Our target is a DUF5655 domain-containing protein from Bacillota, and the sequence we use may be just one domain of it: MALTRESFREEISKSSTFSNIFNKCSPDLQELLINLAVELSPYSCNEEGYVKNMTETSVRFEKPYLTGRKRQNYCMLTLRPKQKYIIVDVRTDGRPISSEILIPKNLGNRYNGGFEWHCFIIEDEREIEEAVRLVSKFYKG

The site is a stretch of strand and loop beside a helix, where exposed isoleucines lie among charged side chains. Facing it is a nanobody, which starts as: QLQLVESGGGLVQAGGSMRLSCAASRNVGRDLVGWHRQAPGKQRELVAKIRREYPEYADSVKGRFTISRDNTKNTVYLQMNSLKVEDTAVYYCAAYIASIRRFYWGQGTQVTVSS

Computed backbone of the complex, before any changes:
């Protein structure tokens, strides 16, 4: 089932923990999250749709393993209401990541179960296309 | 409209240090700001860029150059240490303004490293 803006808002309202941080965000930051999540929804393999795992601060996207039946978290969107941006984490597993307009930071492999991750921030709707381009490259592998 | 003014370039001996400054005409603390350089006969290349506290460096300058910013002065700095003759170039400050999808560039400042 494709994610819509309306269905994503419904998912947020069902999560008492995530809705707390979402409701602290400015309208612009709320819209940035919604639009980013909708654009990322084709790059998720969970069975109830793309969004299944909402934490206190973050939304998780999953991908299949090439050699298994299990799904793995490969992208997280973390709200920073005070700073008014979103942190995008993507599992890179040693593959290169670069962008002319965004800055991926290598998080190493010590914090995420031995898998290498990178993060970058976005603050503006105009950055969504580039963010999706970066993240989607890691969905297939 | 954004204006960027570089300063701090000049002549320096190999092994020496130099600090470039890029003064912005308005607050760019949330924007991508960086340094590029162009040596004679070569294409302009990224040296370093920073957004908030997230820096990125070209491999050729890692460990020798440091990009930083002072948002109270709307200024971005490039500290260049252990300079090599190969670092000789015109250094340009650039800022990317996401809301209008546009890069702005300064006029450039010459850095010459003598052997």
């Amino acid at each position: 089932m494709a994610l819509t803006r309306e269905s994503f808002r419904e998912e947020i309202s069902k999560s008492s923990t995530f809705s707390n941080i979402f409701n602290k965000c400015s309208p612009d930051l709320q819209e940035l999250l919604i639009n980013l999540a909708v654009e990322l929804s084709p790059y998720s393999c969970n069975e109830e749709g793309y969004v299944k795992n909402m934490t206190e601060t973050s939304v998780r996207f999953e991908k299949p393993y090439l050699t298994g039946r299990k799904r793995q978290n490969y992208c997280m969107l973390t709200l920073r209401p005070k700073q008014k941006y979103i942190i995008v984490d993507v599992r890179t597993d040693g593959r290169p990541i670069s962008s002319e307009i965004l800055i991926p930071k290598n998080l190493g492999n010590r914090y995420n179960g031995g898998f290498e991750w990178h993060c970058f921030i976005i603050e503006d709707e105009r950055e969504i296309e580039e963010a999706v381009r970066l993240v989607s490259k890691f969905y297939k592998g | 409209q954004l204006q960027l003014v570089e300063s701090g370039g000049g002549l320096v001996q190999a092994g020496g240090s130099m600090r470039l400054s890029c003064a912005a005409s308005r607050n760019v603390g949330r924007d991508l700001v960086g340094w590029h350089r162009q040596a004679p006969g070569k294409q302009r290349e990224l040296v370093a860029k920073i957004r908030r506290e997230y820096p990125e460096y070209a491999d050729s300058v890692k460990g020798r150059f440091t990009i930083s910013r002072d948002n109270t002065k709307n200024t971005v700095y490039l500290q260049m240490n252990s300079l090599k003759v190969e670092d000789t170039a015109v250094y340009y400050c650039a800022a990317y303004i996401a809301s209008i999808r546009r890069f702005y560039w300064g006029q450039g400042t010459q850095v010459t490293v003598s052997s």

Numbering runs sequentially along each chain, without an antibody scheme. Every structure here is computed, and each outcome is inferred from the predicted interface rather than measured.

We begin with Y96->G in the binder's CDR3, where the tyrosine rests against target I101. The predicted effect is strongly negative, and the nanobody can no longer be placed reliably. Glycine has no side chain, so it probably leaves a gap over the isoleucine. The starting sequence remains our working design.

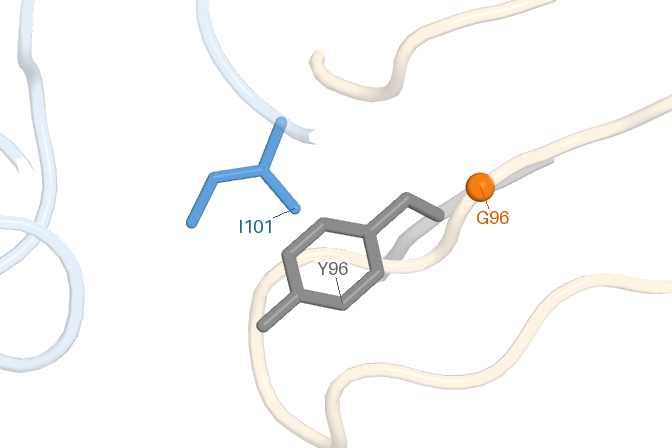
Y96->G beside target I101, with the old side chain gray, the new one orange and target residues blue. Dashes in these pictures mark polar contacts in a single prediction; the text counts only contacts that most of the models share.

The next mutant pairs R52->Y with S99->A. Binder R52, in CDR2, hydrogen-bonds to the backbone of target Q83, touches Y85 and I121, and forms a salt bridge with E123. Binder S99 bonds through its backbone to target R126. The calculation sees little difference, and we keep neither swap. Tyrosine retains Y85 and I121 and hydrogen-bonds to E123, perhaps offsetting the lost salt bridge and Q83 bond, while alanine preserves the backbone bond.

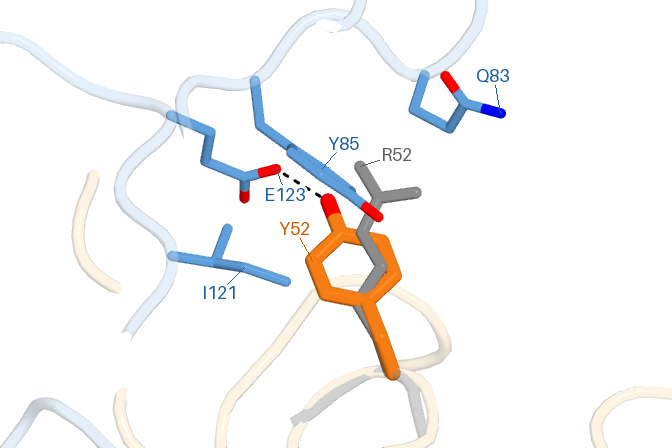
R52->Y among target Q83, Y85, I121 and E123.

Now take L32->I with S99->I. The CDR1 leucine lies on target I101 and I103, and the serine has its bond to target R126. This pair is expected to hurt badly, and no convincing bound arrangement emerges. Isoleucine branches close to the backbone and may fit poorly at either position, but we cannot tell which swap is responsible.

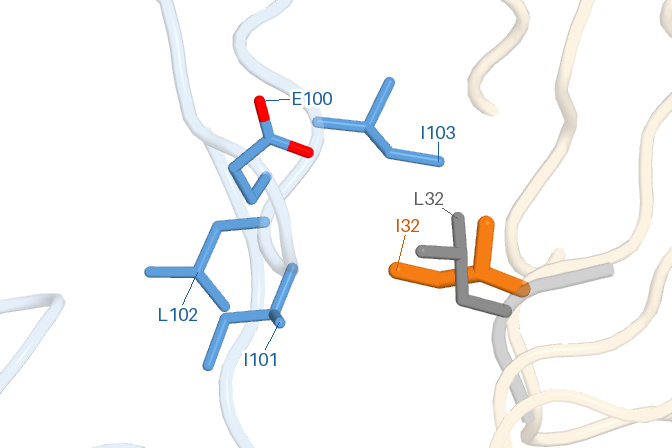
L32->I facing target E100, I101, L102 and I103.

What about R52->H alone, replacing the arginine that reaches target Q83, Y85, I121 and E123? This mutant is a better predicted binder and becomes the working design. Histidine stays against Y85 and I121 and hydrogen-bonds to E123, while binder R30 takes over the bond to the Q83 backbone. A compact ring may suit this spot by leaving room for that other arginine.

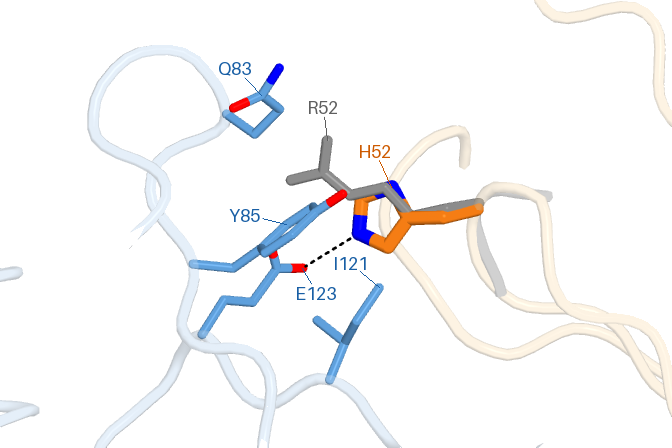
R52->H with target Q83, Y85, I121 and E123.

Next comes Y96->F, which removes only the hydroxyl from the ring lying on target I101. It is strongly disfavored by the calculation, which cannot settle on a placement. So a ring alone appears insufficient, although the tyrosine's contact with I101 does not explain why the hydroxyl matters.

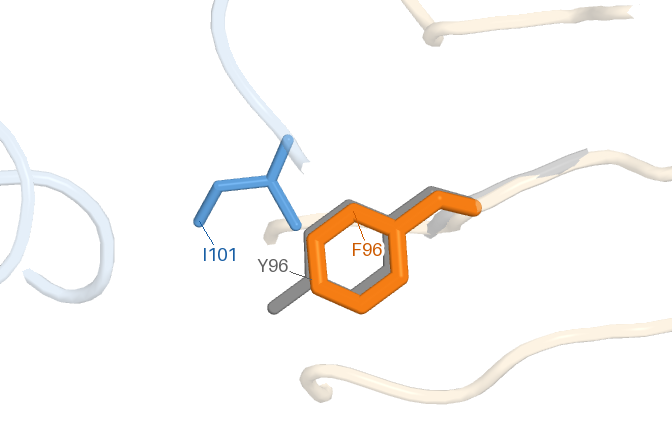
Y96->F near target I101, with the mutant overlaid on the earlier design's pose.

With S99->Y we return to the binder serine whose backbone bonds to target R126. The swap is expected to reduce affinity sharply, and it leaves no trustworthy complex to inspect. A backbone bond needs no particular side chain, but tyrosine's long, rigid shape may be hard to accommodate here.

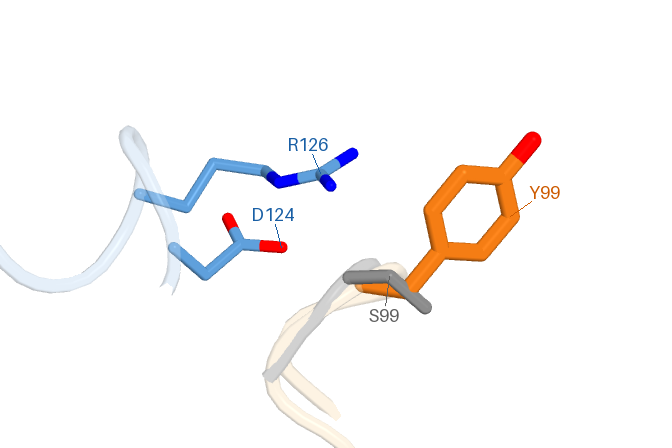
S99->Y alongside target D124 and R126.

Consider Y54->I together with A98->Y. Binder Y54 spreads across target I103, K105, C119 and I121, while A98 sits against target D124 and E127. The result is a far poorer predicted binder. Isoleucine reaches only K105, and the new tyrosine touches target E127 and I101, bonding to the latter's backbone. Binder R30 also loses target Q83, and H52 loses Y85. Reduced coverage at 54, added bulk at 98, or both could be unsettling the interface.

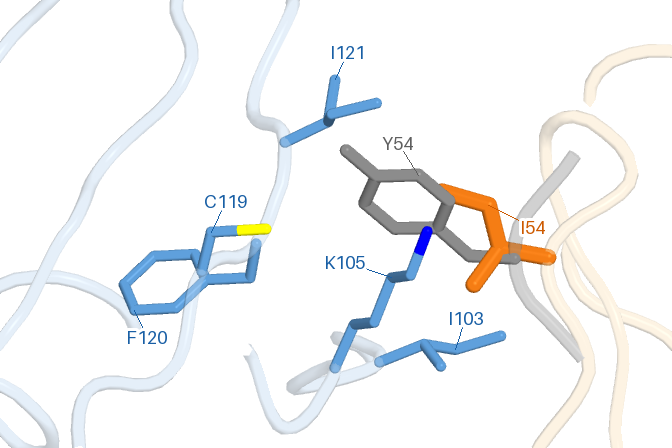
Y54->I over target I103, K105, C119, F120 and I121.

Another mutant combines Y54->W, at that same broad contact, with I100->E, where the binder's isoleucine only grazes target R126. The predicted effect is positive, and both swaps enter the working design. Tryptophan covers target K105, C119, F120 and I121, trading I103 for F120, and the glutamate remains peripheral. A broad ring plausibly suits these strands, and a negative charge may complement R126, but their contributions are not separated.

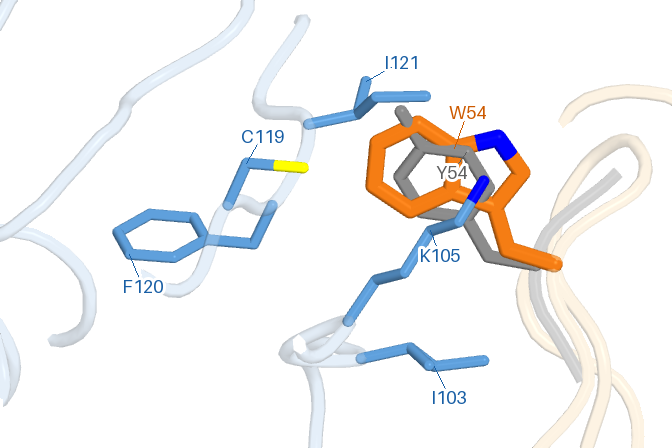
Y54->W over target I103, K105, C119, F120 and I121.

From there we try P55->I and S99->H. The proline just brushes target I103, and the serine still makes its backbone bond to target R126. Together they are expected to help, so we carry both forward. Histidine keeps the bond and also leans on R126, while isoleucine remains marginal. Elsewhere, binder K49 gains a bond to the backbone of target L102, binder F103 meets target E100, and W54 exchanges target F120 for I103. The benefit may come from a small resettling of the whole interface.

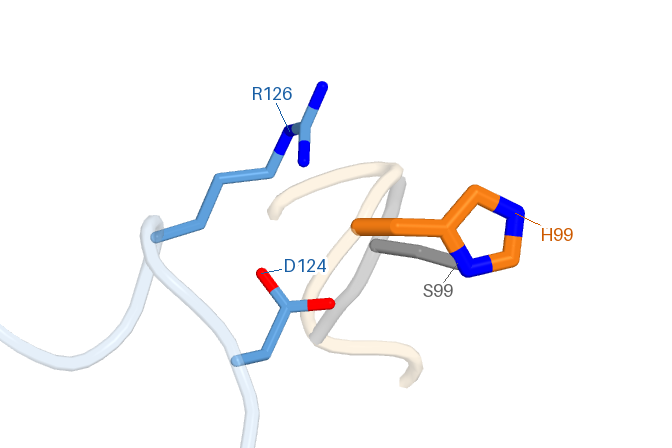
S99->H alongside target D124 and R126.

Now two arginines change, with R51->K and R101->N. Binder R51 touches target I121 and E123 and forms salt bridges with E123 and E127. Binder R101 lies against target R126, positive beside positive. The calculation disfavors this pair, and we leave it behind. Lysine keeps both bridges and touches target I103 and I121, while asparagine hardly reaches R126. Perhaps the lost contact outweighs any relief from repulsion, or arginine engages the glutamates better than lysine does.

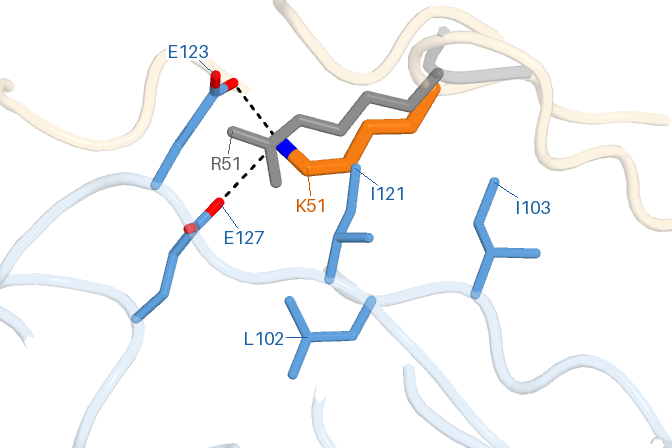
R51->K amid target L102, I103, I121, E123 and E127.

Then we have K49->R with W54->Y. The lysine bonds to the backbone of target S99 and L102 and touches I103, and the tryptophan now lies on target I103, C119 and I121. This mutant is expected to enhance affinity and takes over as the working design. Arginine keeps the lysine's contacts and adds a bond to the backbone of target E100, while tyrosine keeps the tryptophan's and regains K105. Arginine's fan of hydrogen-bond donors seems well matched to this loop, though either swap could contribute.

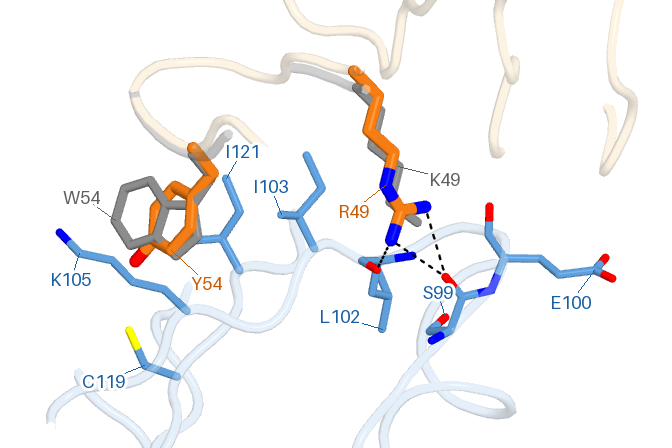
W54->Y and K49->R with target S99, E100, L102, I103, K105, C119 and I121.

Suppose we make R49->F and R101->H, changing the arginine on that target loop and the one beside target R126. The predicted effect is severely negative, with no dependable docking. Phenylalanine's side chain cannot donate hydrogen bonds to the loop, which is a likely cause, but the histidine may share the blame.

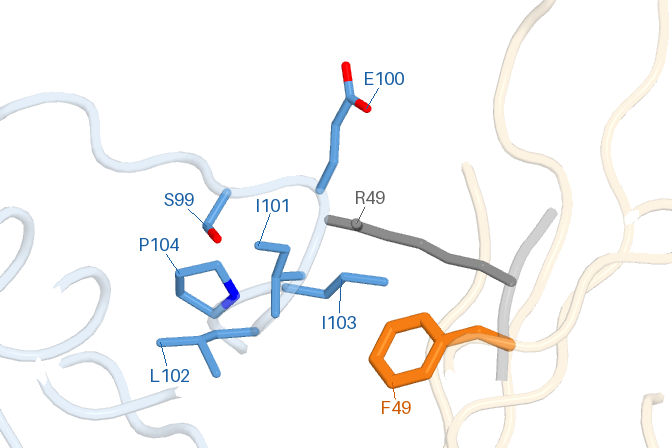
R49->F by the target loop from S99 to P104.

Our next pair is H52->Y and A98->T. The histidine touches target Y85 and I121 and bonds to E123, and the alanine rests on target D124 and E127. This is a much poorer predicted binder. Yet both new residues keep those contacts, and threonine even adds a hydrogen bond to E127, so the contacts do not explain it. Tyrosine at 52 was tolerated earlier in a different background, which casts some suspicion on position 98.

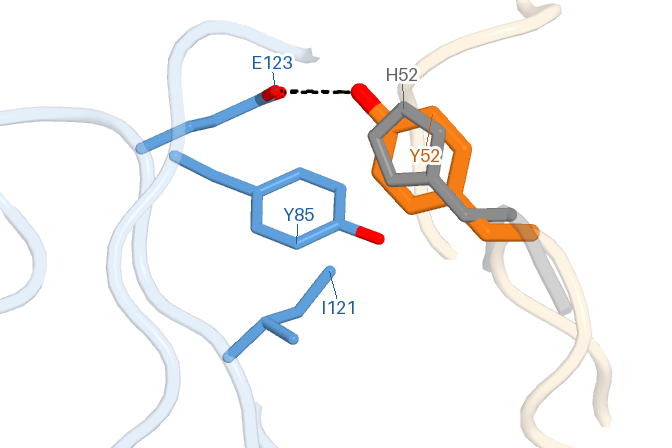
H52->Y among target Y85, I121 and E123.

H99->S restores the binder's original serine, at a position whose only contact at this stage is the backbone bond to target R126. The predicted effect is neutral, and histidine stays. Serine makes the same bond, suggesting that the histidine side chain adds little in this background.

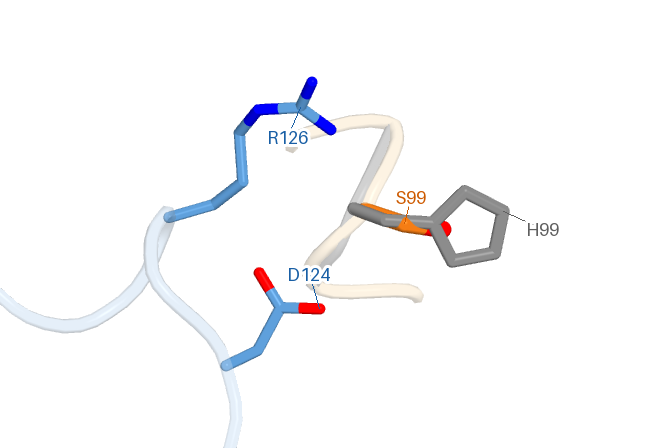
H99->S alongside target D124 and R126.

Turn now to R49->V with Y96->W. The arginine bonds to the backbone of target S99, E100 and L102 and touches I103, while the tyrosine covers target I101. These swaps are expected to hurt greatly, and the nanobody's position becomes uncertain. Valine cannot supply those bonds, and tryptophan may be too large for the tyrosine's place. Either might be enough.

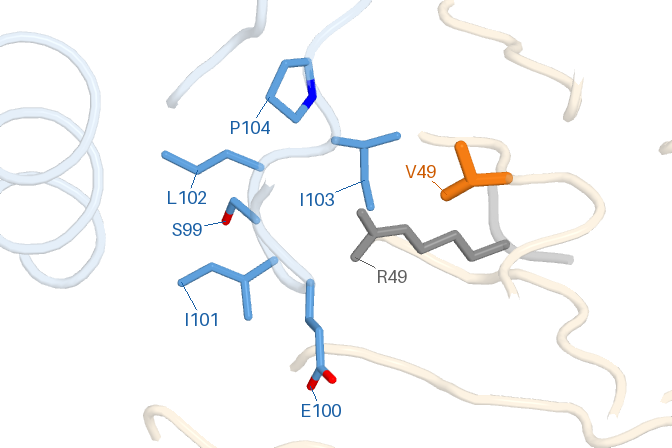
R49->V by the target loop from S99 to P104.

Take L32->M with H99->R, changing the leucine on target I101 and I103 and the histidine bonded to target R126. Predicted affinity is about the same, so the working design stands. Methionine covers both isoleucines and arginine keeps the backbone bond, which probably explains the tolerance. Binder R51 gains contact with target I121, and R101 no longer has its charge close to R126, with no evident net benefit.

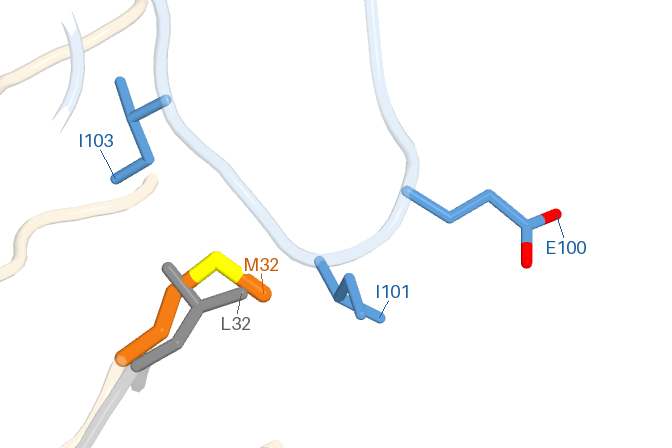
L32->M facing target E100, I101 and I103.

The best design of the series therefore carries K49->R, R52->H, P55->I, S99->H and I100->E, with tyrosine back at 54. It is a far better predicted binder than the start, and its interface is modelled with confidence. Its sequence is: QLQLVESGGGLVQAGGSMRLSCAASRNVGRDLVGWHRQAPGKQRELVARIRHEYIEYADSVKGRFTISRDNTKNTVYLQMNSLKVEDTAVYYCAAYIAHERRFYWGQGTQVTVSS

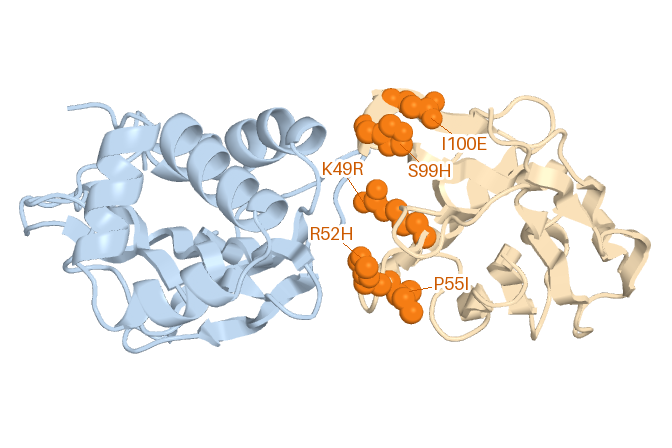
The whole final complex, with the target pale blue, the binder pale orange and side chains that differ from the start as orange spheres.

So what does this target want? The predictions favor nonpolar cover for its isoleucines: leucine or methionine at binder position 32, a broad aromatic ring at 54, and specifically tyrosine at 96, joined on target I101 by binder F103. Around that patch they favor hydrogen-bond donors and positive charge. In the best design, binder R49 holds the backbone of the target loop, R51 bridges target E123 and E127, and the compact H52 sits on Y85 and I121 while sharing E123 with binder R30.

Binder position 99 works mainly through its backbone and accepts serine, histidine and apparently alanine or arginine, though not tyrosine. The predictions also argue against replacing Y96, even with phenylalanine. More tentatively, since these swaps came in pairs, they argue against a hydrophobic residue at 49, isoleucine at 32, 54 or 99, enlarging the alanine at 98, and giving up the arginines at 51 and 101 together.